The target was a nucleoid-associated protein from a Thermotogota bacterium, and the sequence used may represent one domain of it.

Target sequence: MAKKIKGFGGKSWGGGSGKGSSQINLQMAKVQQMLLEFEEKRQALEESFAERTVEVSVGGGVLKLTATLTYELKDIEVMDEDLAEDWETFKDLLIAGVNQVMQEVTRSREEAYEQLQSEISPNLPGIM

The site lay along the target's helices and neighboring loops, and mixed hydrophobic side chains with charged ones. The binder was a 63-residue minibinder with two helices.

Starting sequence: MNKKEKMTIAKLLFKLYYIFRKQAKKLLKEYRKKGDKEKAKEIKKQMKNFYEYHQKKMRKLKQ

Predicted complex (target, then binder):
């Protein structure tokens, strides 16, 4: 029996043997291959998010916060020791910093998905 | 995933499905015109398989 091309989600395309079906298989296989490529790249991208970080500074640089693209805070660095003397200011800056770094995580994730789409879309037949 | 991320993925999946379906329909018409029943049957099977795949992916994305 002819070797089967792995179909969408593991389904077999079967029956696509012989020379007479090559044009159909080429056109449809191209779309199928682009889907598989997208799925592989998406999975790799999503797995990378835990290793990628963003950093923000608040209060003119007195606090630096670092978070992963999986929304996990990794580090908070206090650059001005005098901040410990003003608890209310420290709390305000911490709240602002956490909100900002999590917004930056969201922005970075969205940009990554859009970039992935832009890498795939120009190679698709008949897609703008 | 947030809503915007899901939308980005969904747009690509819809475009791929649309292109596949459009090409498959053109080829189905050509093979029916030629009287090639075996190739027409093969195209219909591939359209069904792709539709089921697409529906499955859209359901997972909505979760």
């Amino acid at each position: 029996m002819a070797k089967k091309i792995k179909g969408f989600g593991g389904k077999s395309w079967g029956g696509g043997s012989g020379k007479g079906s090559s044009q159909i298989n080429l056109q449809m296989a191209k779309v199928q291959q682009m889907l598989l490529e997208f799925e592989e790249k998406r999975q790799a991208l999503e797995e990378s998010f835990a290793e990628r970080t963003v950093e923000v500074s608040v209060g003119g640089g007195v606090l630096k916060l670092t978070a992963t693209l999986t929304y996990e805070l990794k580090d908070i660095e206090v650059m001005d020791e005098d901040l410990a003397e003003d608890w209310e200011t420290f709390k305000d800056l911490l709240i602002a910093g956490v909100n900002q770094v999590m917004q930056e995580v969201t922005r970075s994730r969205e940009e990554a998905y859009e970039q992935l789409q832009s890498e795939i879309s120009p190679n698709l037949p008949g897609i703008m | 995933m947030n809503k915007k991320e899901k939308m980005t993925i969904a747009k690509l999946l819809f475009k791929l499905y649309y292109i596949f379906r459009k090409q498959a329909k053109k080829l189905l018409k050509e093979y029916r015109k030629k009287g090639d029943k075996e190739k027409a049957k093969e195209i219909k099977k591939q359209m069904k398989n792709f539709y089921e795949y697409h529906q499955k992916k859209m359901r997972k994305l909505k979760q």

All structures and outcomes here came from computational prediction, and none was measured in a laboratory. Each mutant was built on, and compared with, the best design so far, called the baseline.

The first mutant, F20L, was predicted to bind more weakly than the starting design. In the binder's first helix, Phe20 had rested against target Trp13, Met28 and Val31. Leucine kept the latter two but no longer reached Trp13, and packing shifted at other binder positions. This hydrophobic patch probably suited a larger, aromatic side chain.

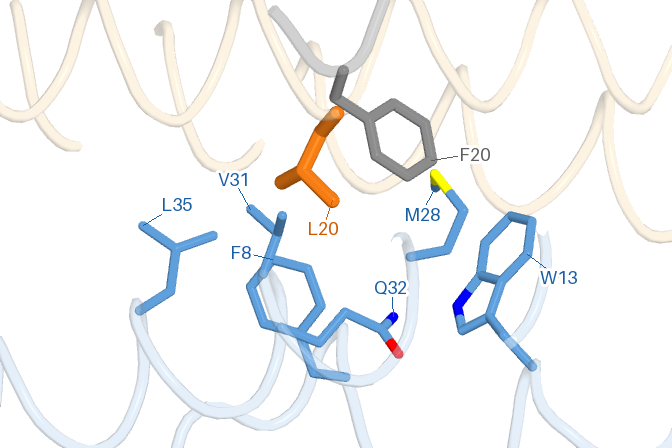
F20L with target Trp13, Met28 and Val31, showing the old side chain in gray, the new one in orange and target residues in blue. The close-ups each come from a single predicted structure, whose polar contacts are dashed; the text goes by what most predictions agree on, which may be fewer bonds.

With L16N, the binder was far less likely to bind, by the model. Leu16, one turn earlier in the same helix, had nestled among target Val31, Leu35 and Leu124, whereas the mutant could not be placed with confidence. Burying a polar amide among these nonpolar residues was presumably costly.

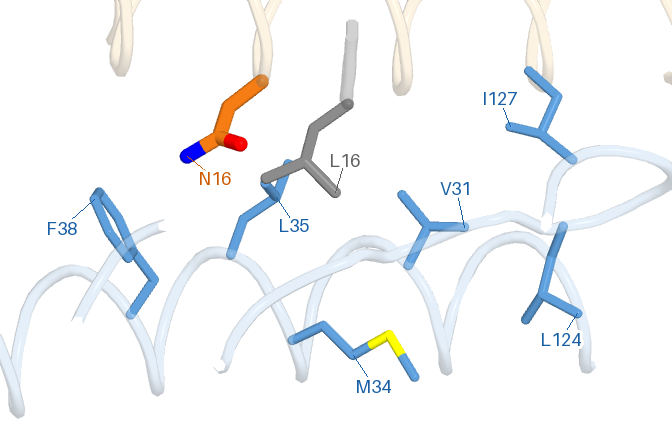
L16N with target Val31, Met34, Leu35, Phe38 and Leu124.

The triple mutant M1L, Y53F and K57H was strongly disfavored by the calculation. The binder's N-terminal Met1 had touched target Tyr113. In its second helix, Tyr53 had lain against target Phe8, Gly9 and Leu35, and Lys57 had formed a salt bridge with target Glu39. No reliable arrangement emerged for the mutant. Histidine, short and mostly neutral, would replace that bridge poorly, but the three effects could not be separated.

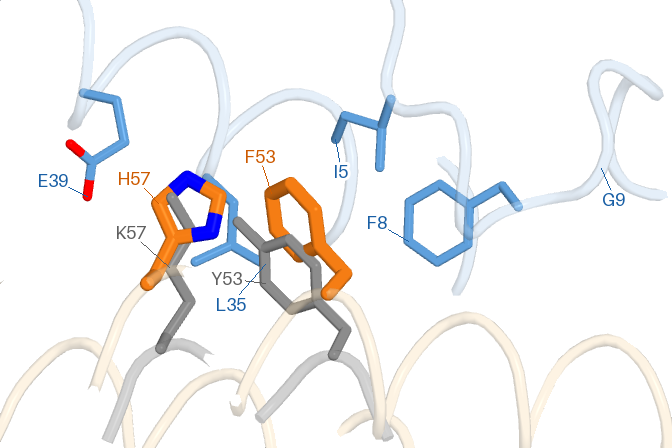
Y53F and K57H with target Phe8, Gly9, Leu35 and Glu39.

K15R left predicted affinity essentially unchanged. Lys15, in the first helix, had only grazed target Ile127. Arginine formed a hydrogen bond with target Ser121 and leaned on Leu124, but these additions brought no evident benefit, and the baseline was kept.

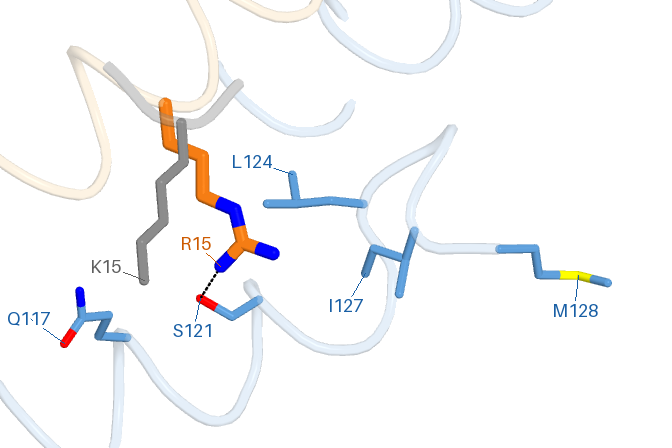
K15R with target Ser121, Leu124 and Ile127.

E30A was expected to bind about as well as the baseline and was not retained. Neither glutamate nor alanine at this position, late in the first helix, made lasting contact with the target, consistent with the small effect of removing the charge.

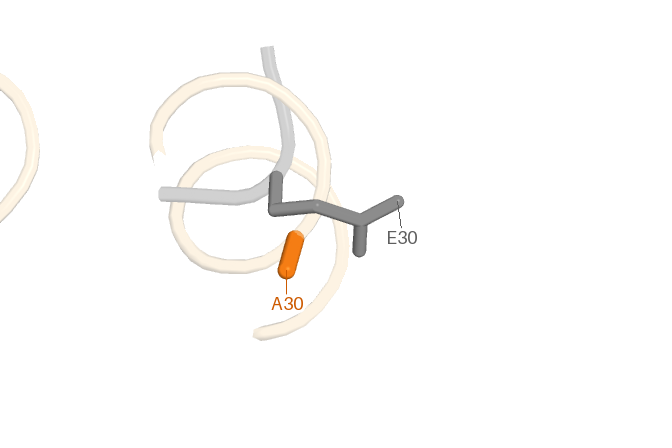
E30A, with no target residue near enough to be drawn.

The mutant combining T8S and L13R was predicted to bind more tightly and became the baseline. In the first helix, Thr8 had contacted target Tyr113, Glu114 and Gln117, while the smaller serine packed only against Tyr113. Binder position 13 exchanged leucine's contact with target Phe38 for a salt bridge to Glu39, although the arginine also approached the positively charged target Arg42. Engaging Glu39 may have helped, but neither change was tested alone.

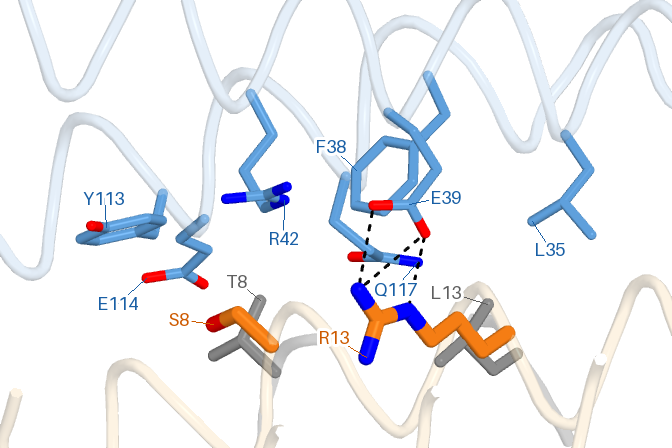
T8S and L13R with target Phe38, Glu39, Arg42 and Tyr113.

For I43M, the calculation showed no clear preference, so the baseline stood. Ile43, in the second helix, had no persistent partner in this baseline. The longer methionine reached target Met28, but that hydrophobic contact apparently mattered little.

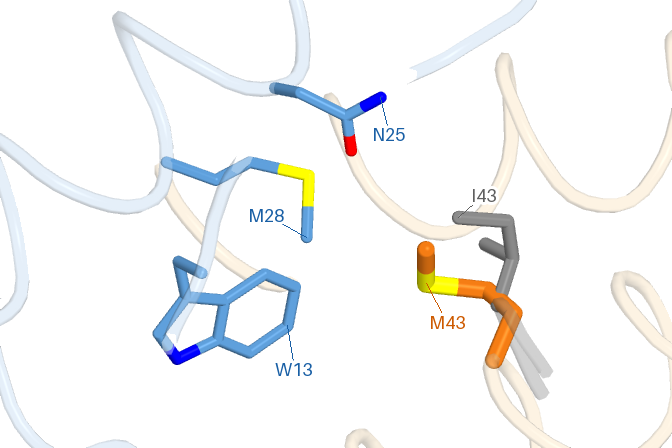
I43M with target Trp13, Asn25 and Met28.

Predicted affinity was lower when I9V, N49D and K57R were introduced together. Valine, in the first helix, kept isoleucine's contacts with target Phe38, Arg42 and Tyr113. In the second helix, Asp49 touched target Phe8, where asparagine had only skimmed the nearby loop. Arg57, like lysine, paired with target Glu39 while lying close to Arg42. These contacts did not explain the decline, and the changes were discarded.

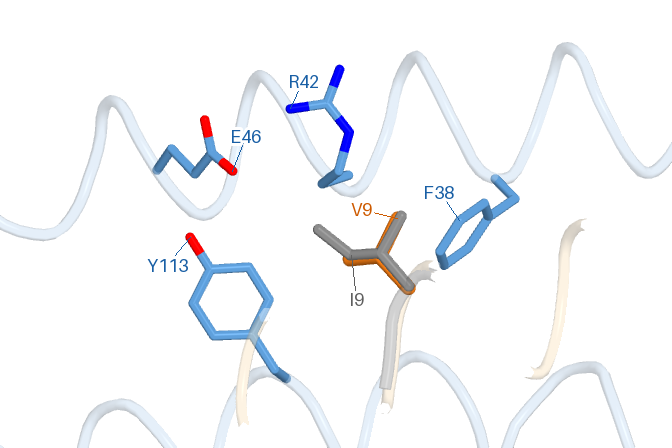
I9V with target Phe38, Arg42, Glu46 and Tyr113.

R13Y, F20Y and Q23L, all in the first helix, gave a mutant expected to be a stronger binder. Binder Tyr13 gave up arginine's salt bridge but lay against target Leu35, Phe38 and Glu39, and hydrogen-bonded to both Glu39 and Arg42. A neutral ring with a hydroxyl plausibly suited this mixed surface, without repelling Arg42. Tyr20 covered target Met28, Val31 and Gln32, where phenylalanine in this baseline had touched only Met28. Leu23 traded glutamine's hydrogen bond to target Gln27 for packing against Ile24, Gln27 and Met28. All three were carried forward, with their individual contributions unresolved.

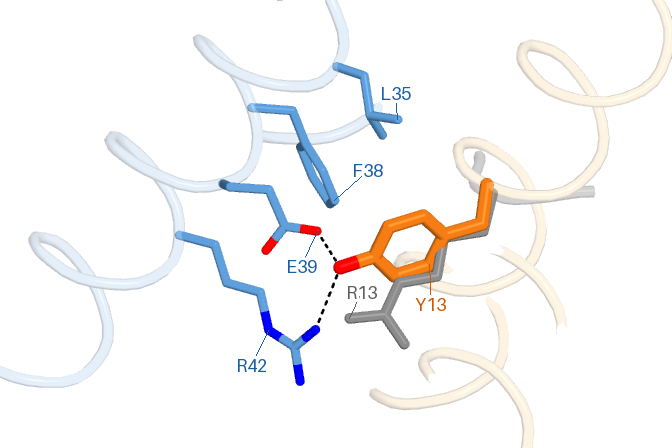
R13Y with target Leu35, Phe38, Glu39 and Arg42.

The next mutant carried E5Q, Y13S and L23M and was predicted to bind much more weakly. Near the start of the first helix, neutral Gln5 lost glutamate's salt bridge to target Arg109. Ser13 still hydrogen-bonded to target Glu39 and touched Phe38, but no longer reached Leu35 or Arg42. Met23 exchanged target Ile24 for Val31. Binder Lys4 also lost its salt bridge to target Glu110. Removing the charge and the ring may both have contributed.

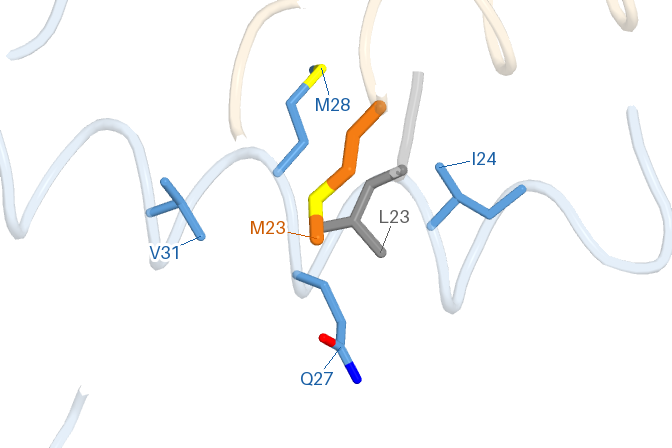
L23M with target Ile24, Gln27, Met28 and Val31.

K26D made no appreciable difference to predicted affinity and was set aside. Lys26, in the first helix, had rested on target Ile24, which the shorter aspartate hardly reached. Binder Glu30 also lost a hydrogen bond to target Ser21, suggesting that neither contact was essential.

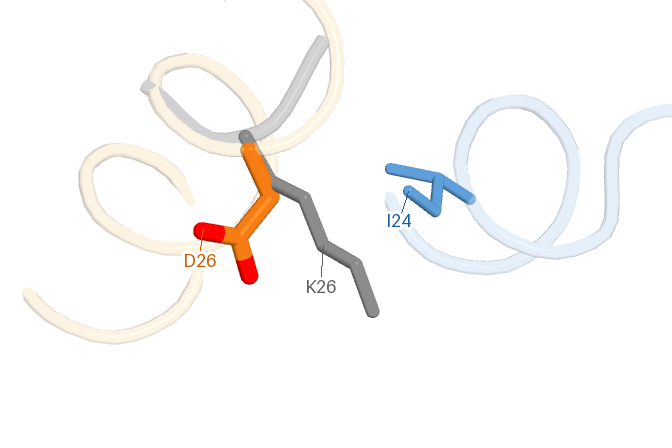
K26D with target Ile24.

E5D was expected to be a much weaker binder. Glu5 had packed against target Arg109, Glu110 and Tyr113 while forming its salt bridge with Arg109. Aspartate, one methylene shorter, kept the bridge but packed only against Tyr113. Nearby, binder Met1 and Ser8 lost contact with target Tyr113, and Asn2 switched its hydrogen bond from target Glu110 to Tyr71. Negative charge alone was thus insufficient, and glutamate's length probably helped seat the end of the helix.

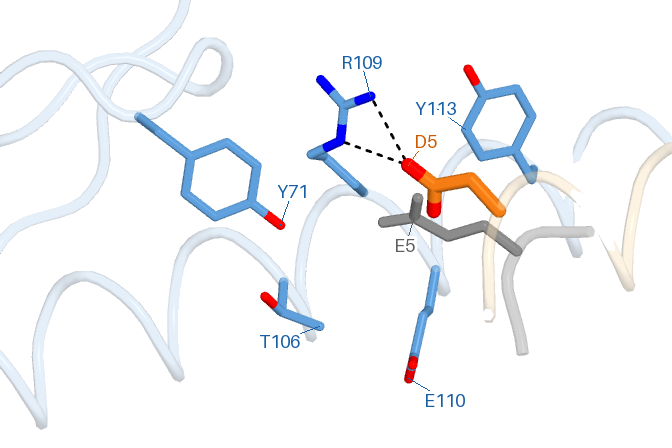
E5D with target Tyr71, Arg109, Glu110 and Tyr113.

Together, K4N, L16F and Y53F were neither favored nor disfavored by the calculation, and none was kept. Binder Asn4 replaced lysine's salt bridge to target Glu110 with a hydrogen bond. Phe16 lost target Val31 but kept Leu35 and Leu124 and added Met34, Phe38 and Ile120, so this hydrophobic pocket seemed to accept a ring. Phe53 still packed against target Phe8 and Leu35, without the hydroxyl that had bonded to Glu39. Gains and losses may have offset each other.

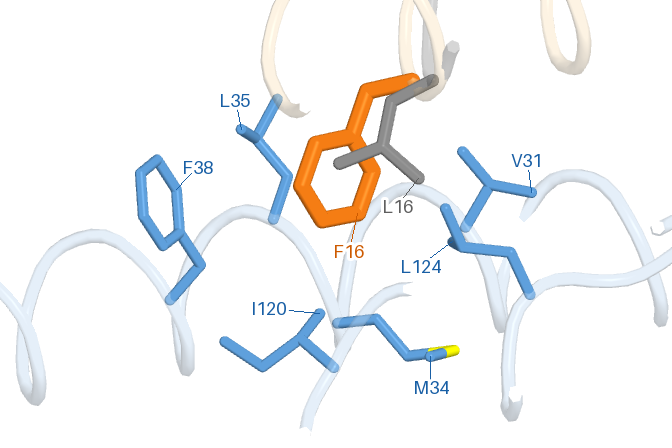
L16F with target Met34, Leu35, Phe38, Ile120 and Leu124.

The mutant with K15M, K34S and N49D was about as likely to bind as the baseline, by the model, and did not replace it. Binder Met15 kept lysine's contact with target Leu124 and added Ser121. Ser34, at the far end of the first helix, lost lysine's fleeting contacts, and Asp49 only brushed target Lys11 and Trp13. All three positions appeared peripheral.

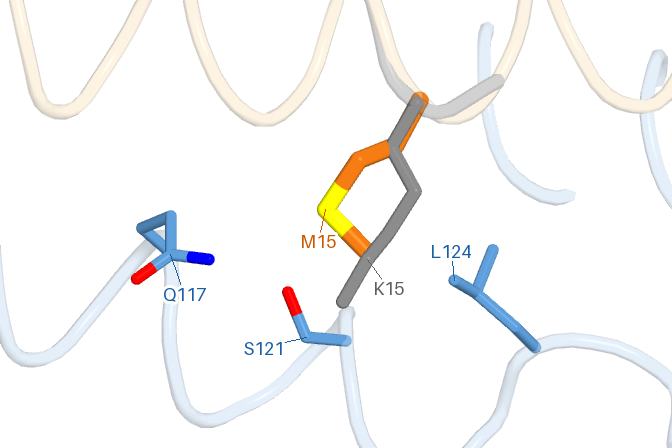
K15M with target Gln117, Ser121 and Leu124.

Predicted affinity also held level with K15R, L27G and F50M, which were not adopted. Binder Arg15 again hydrogen-bonded to target Ser121. Glycine at binder position 27 gave up most of leucine's contact with target Ser21 and Ile24. In the second helix, Met50 kept target Leu35 but lost phenylalanine's contact with Phe8. The lost packing was either minor or compensated.

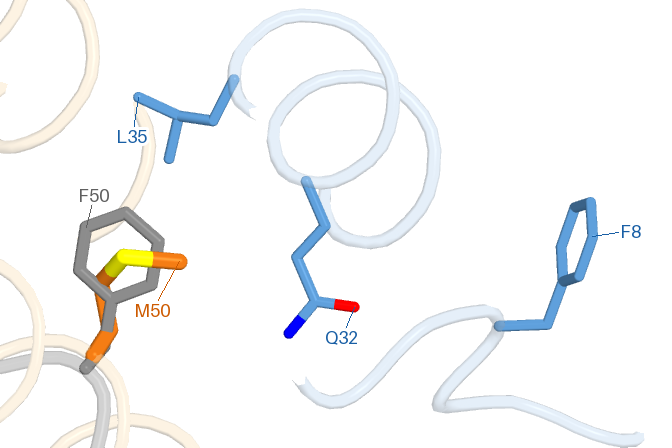
F50M with target Phe8, Gln32 and Leu35.

E5R, L12G and A24T together made the binder far less likely to bind, by the model. Binder Arg5 found a salt bridge with target Glu46 but sat near the like charges of Arg42 and Arg109. Gly12 largely vacated the space that leucine had filled against target Phe38 and Ile120, and glycine also tends to destabilize helices. Thr24, like alanine, touched target Met28. The binder shifted on the target, and its Ile9 lost contact with target Phe38. Repulsion and lost packing were both plausible causes.

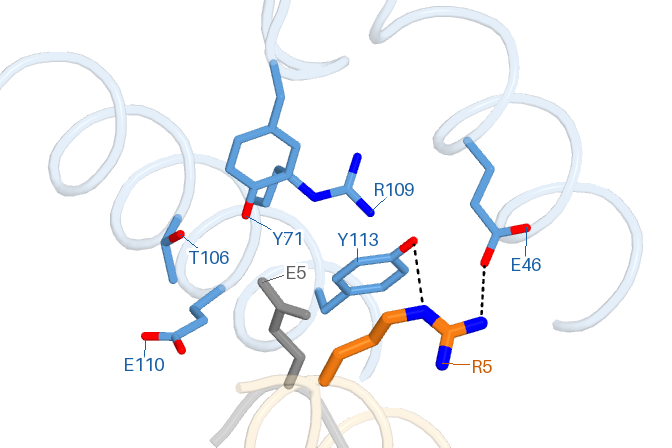
E5R with target Glu46, Arg109, Glu110 and Tyr113.

K26I was predicted to bind much as the baseline did and was not taken further. Isoleucine rested on target Ile24, as lysine had. With basic, acidic and hydrophobic residues all performing similarly, binder position 26 appeared permissive.

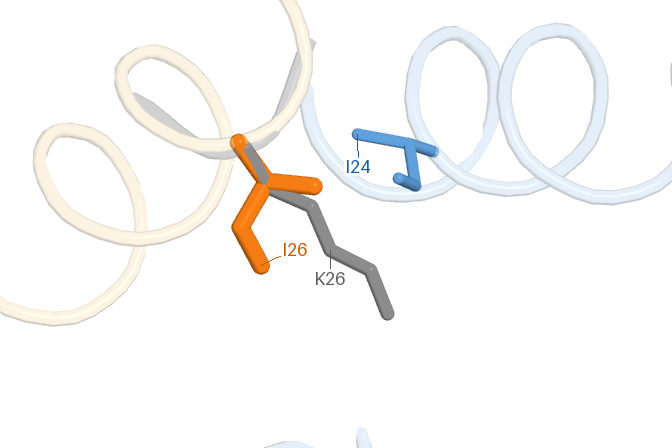
K26I with target Ile24.

L12V was favored by the calculation and became the baseline. In the first helix, valine preserved leucine's contacts with target Phe38 and Ile120 and added Gln117. Binder Leu16 gained contact with target Met34, while Ser8 lost a hydrogen bond to target Glu114. A compact hydrophobic side chain may have let the helix settle more snugly while still filling space that glycine had left empty.

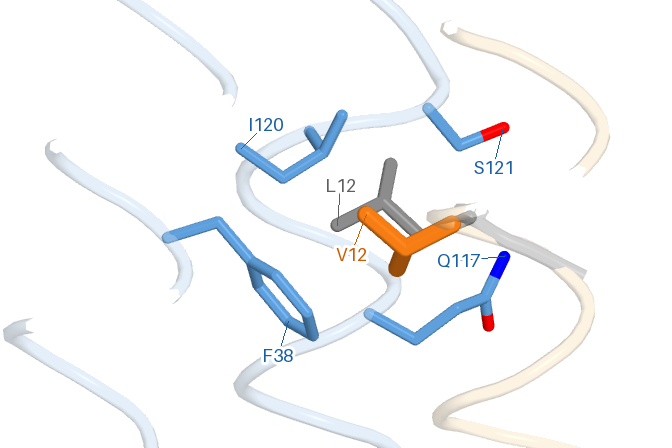
L12V with target Phe38, Gln117, Ile120 and Ser121.

The mutant bearing Y31F, E42D and E52D had about the same predicted affinity as the baseline and was not kept. Binder Tyr31, in the first helix, and Glu52, in the second, had made only glancing contacts, which their replacements lost. Asp42, also in the second helix, just reached target Gly16 and Ser17, where glutamate had no regular partner. These conservative changes lay at the margin of the interface, which probably explained their small effect.

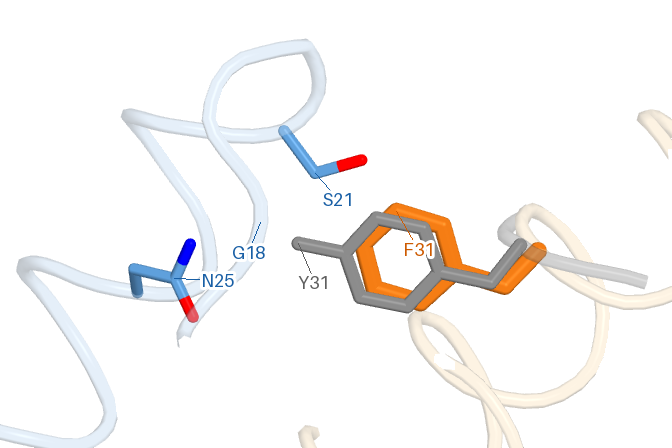
Y31F with target Gly18, Ser21 and Asn25.

The best design overall was the L12V mutant, which differed from the start by T8S, L12V, L13Y, F20Y and Q23L. It was predicted to bind much more tightly than the starting design, and its interface was modelled with confidence.

Final sequence: MNKKEKMSIAKVYFKLYYIYRKLAKKLLKEYRKKGDKEKAKEIKKQMKNFYEYHQKKMRKLKQ

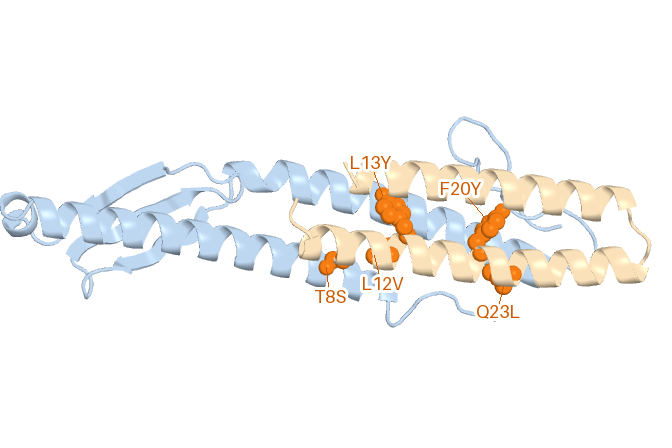
The final complex, with the target in pale blue, the binder in pale orange and side chains that differ from the start as orange spheres.

The predictions favored a binder whose first helix presented a hydrophobic face, anchored at one end by Glu5 against target Arg109, Glu110 and Tyr113. Along that face they favored compact valine at position 12, against target Phe38 and Ile120, and a large nonpolar residue at 16, near target Leu35 and Leu124. Position 20 did best with an aromatic ring over target Trp13, Met28 and Val31. Tyr13, linking target Glu39 and Arg42, and Leu23, against target Ile24 and Met28, were favored as a group with Tyr20. Binder Ile9 packed against target Phe38, Arg42 and Tyr113, while the second helix added aromatic packing against target Leu35 and a salt bridge from Lys57 to target Glu39.

The clearest changes to avoid, by the model, were shortening Glu5, placing polar asparagine at 16 and replacing the ring at 20 with leucine. Neutralizing or reversing the charge at 5, glycine at 12, serine at 13 and replacing Lys57 appeared only in disfavored combinations, so the evidence against them was less direct. Binder positions 15, 26, 30 and 43 tolerated the substitutions tried, and extra contacts at the edge of the interface brought no clear predicted gain.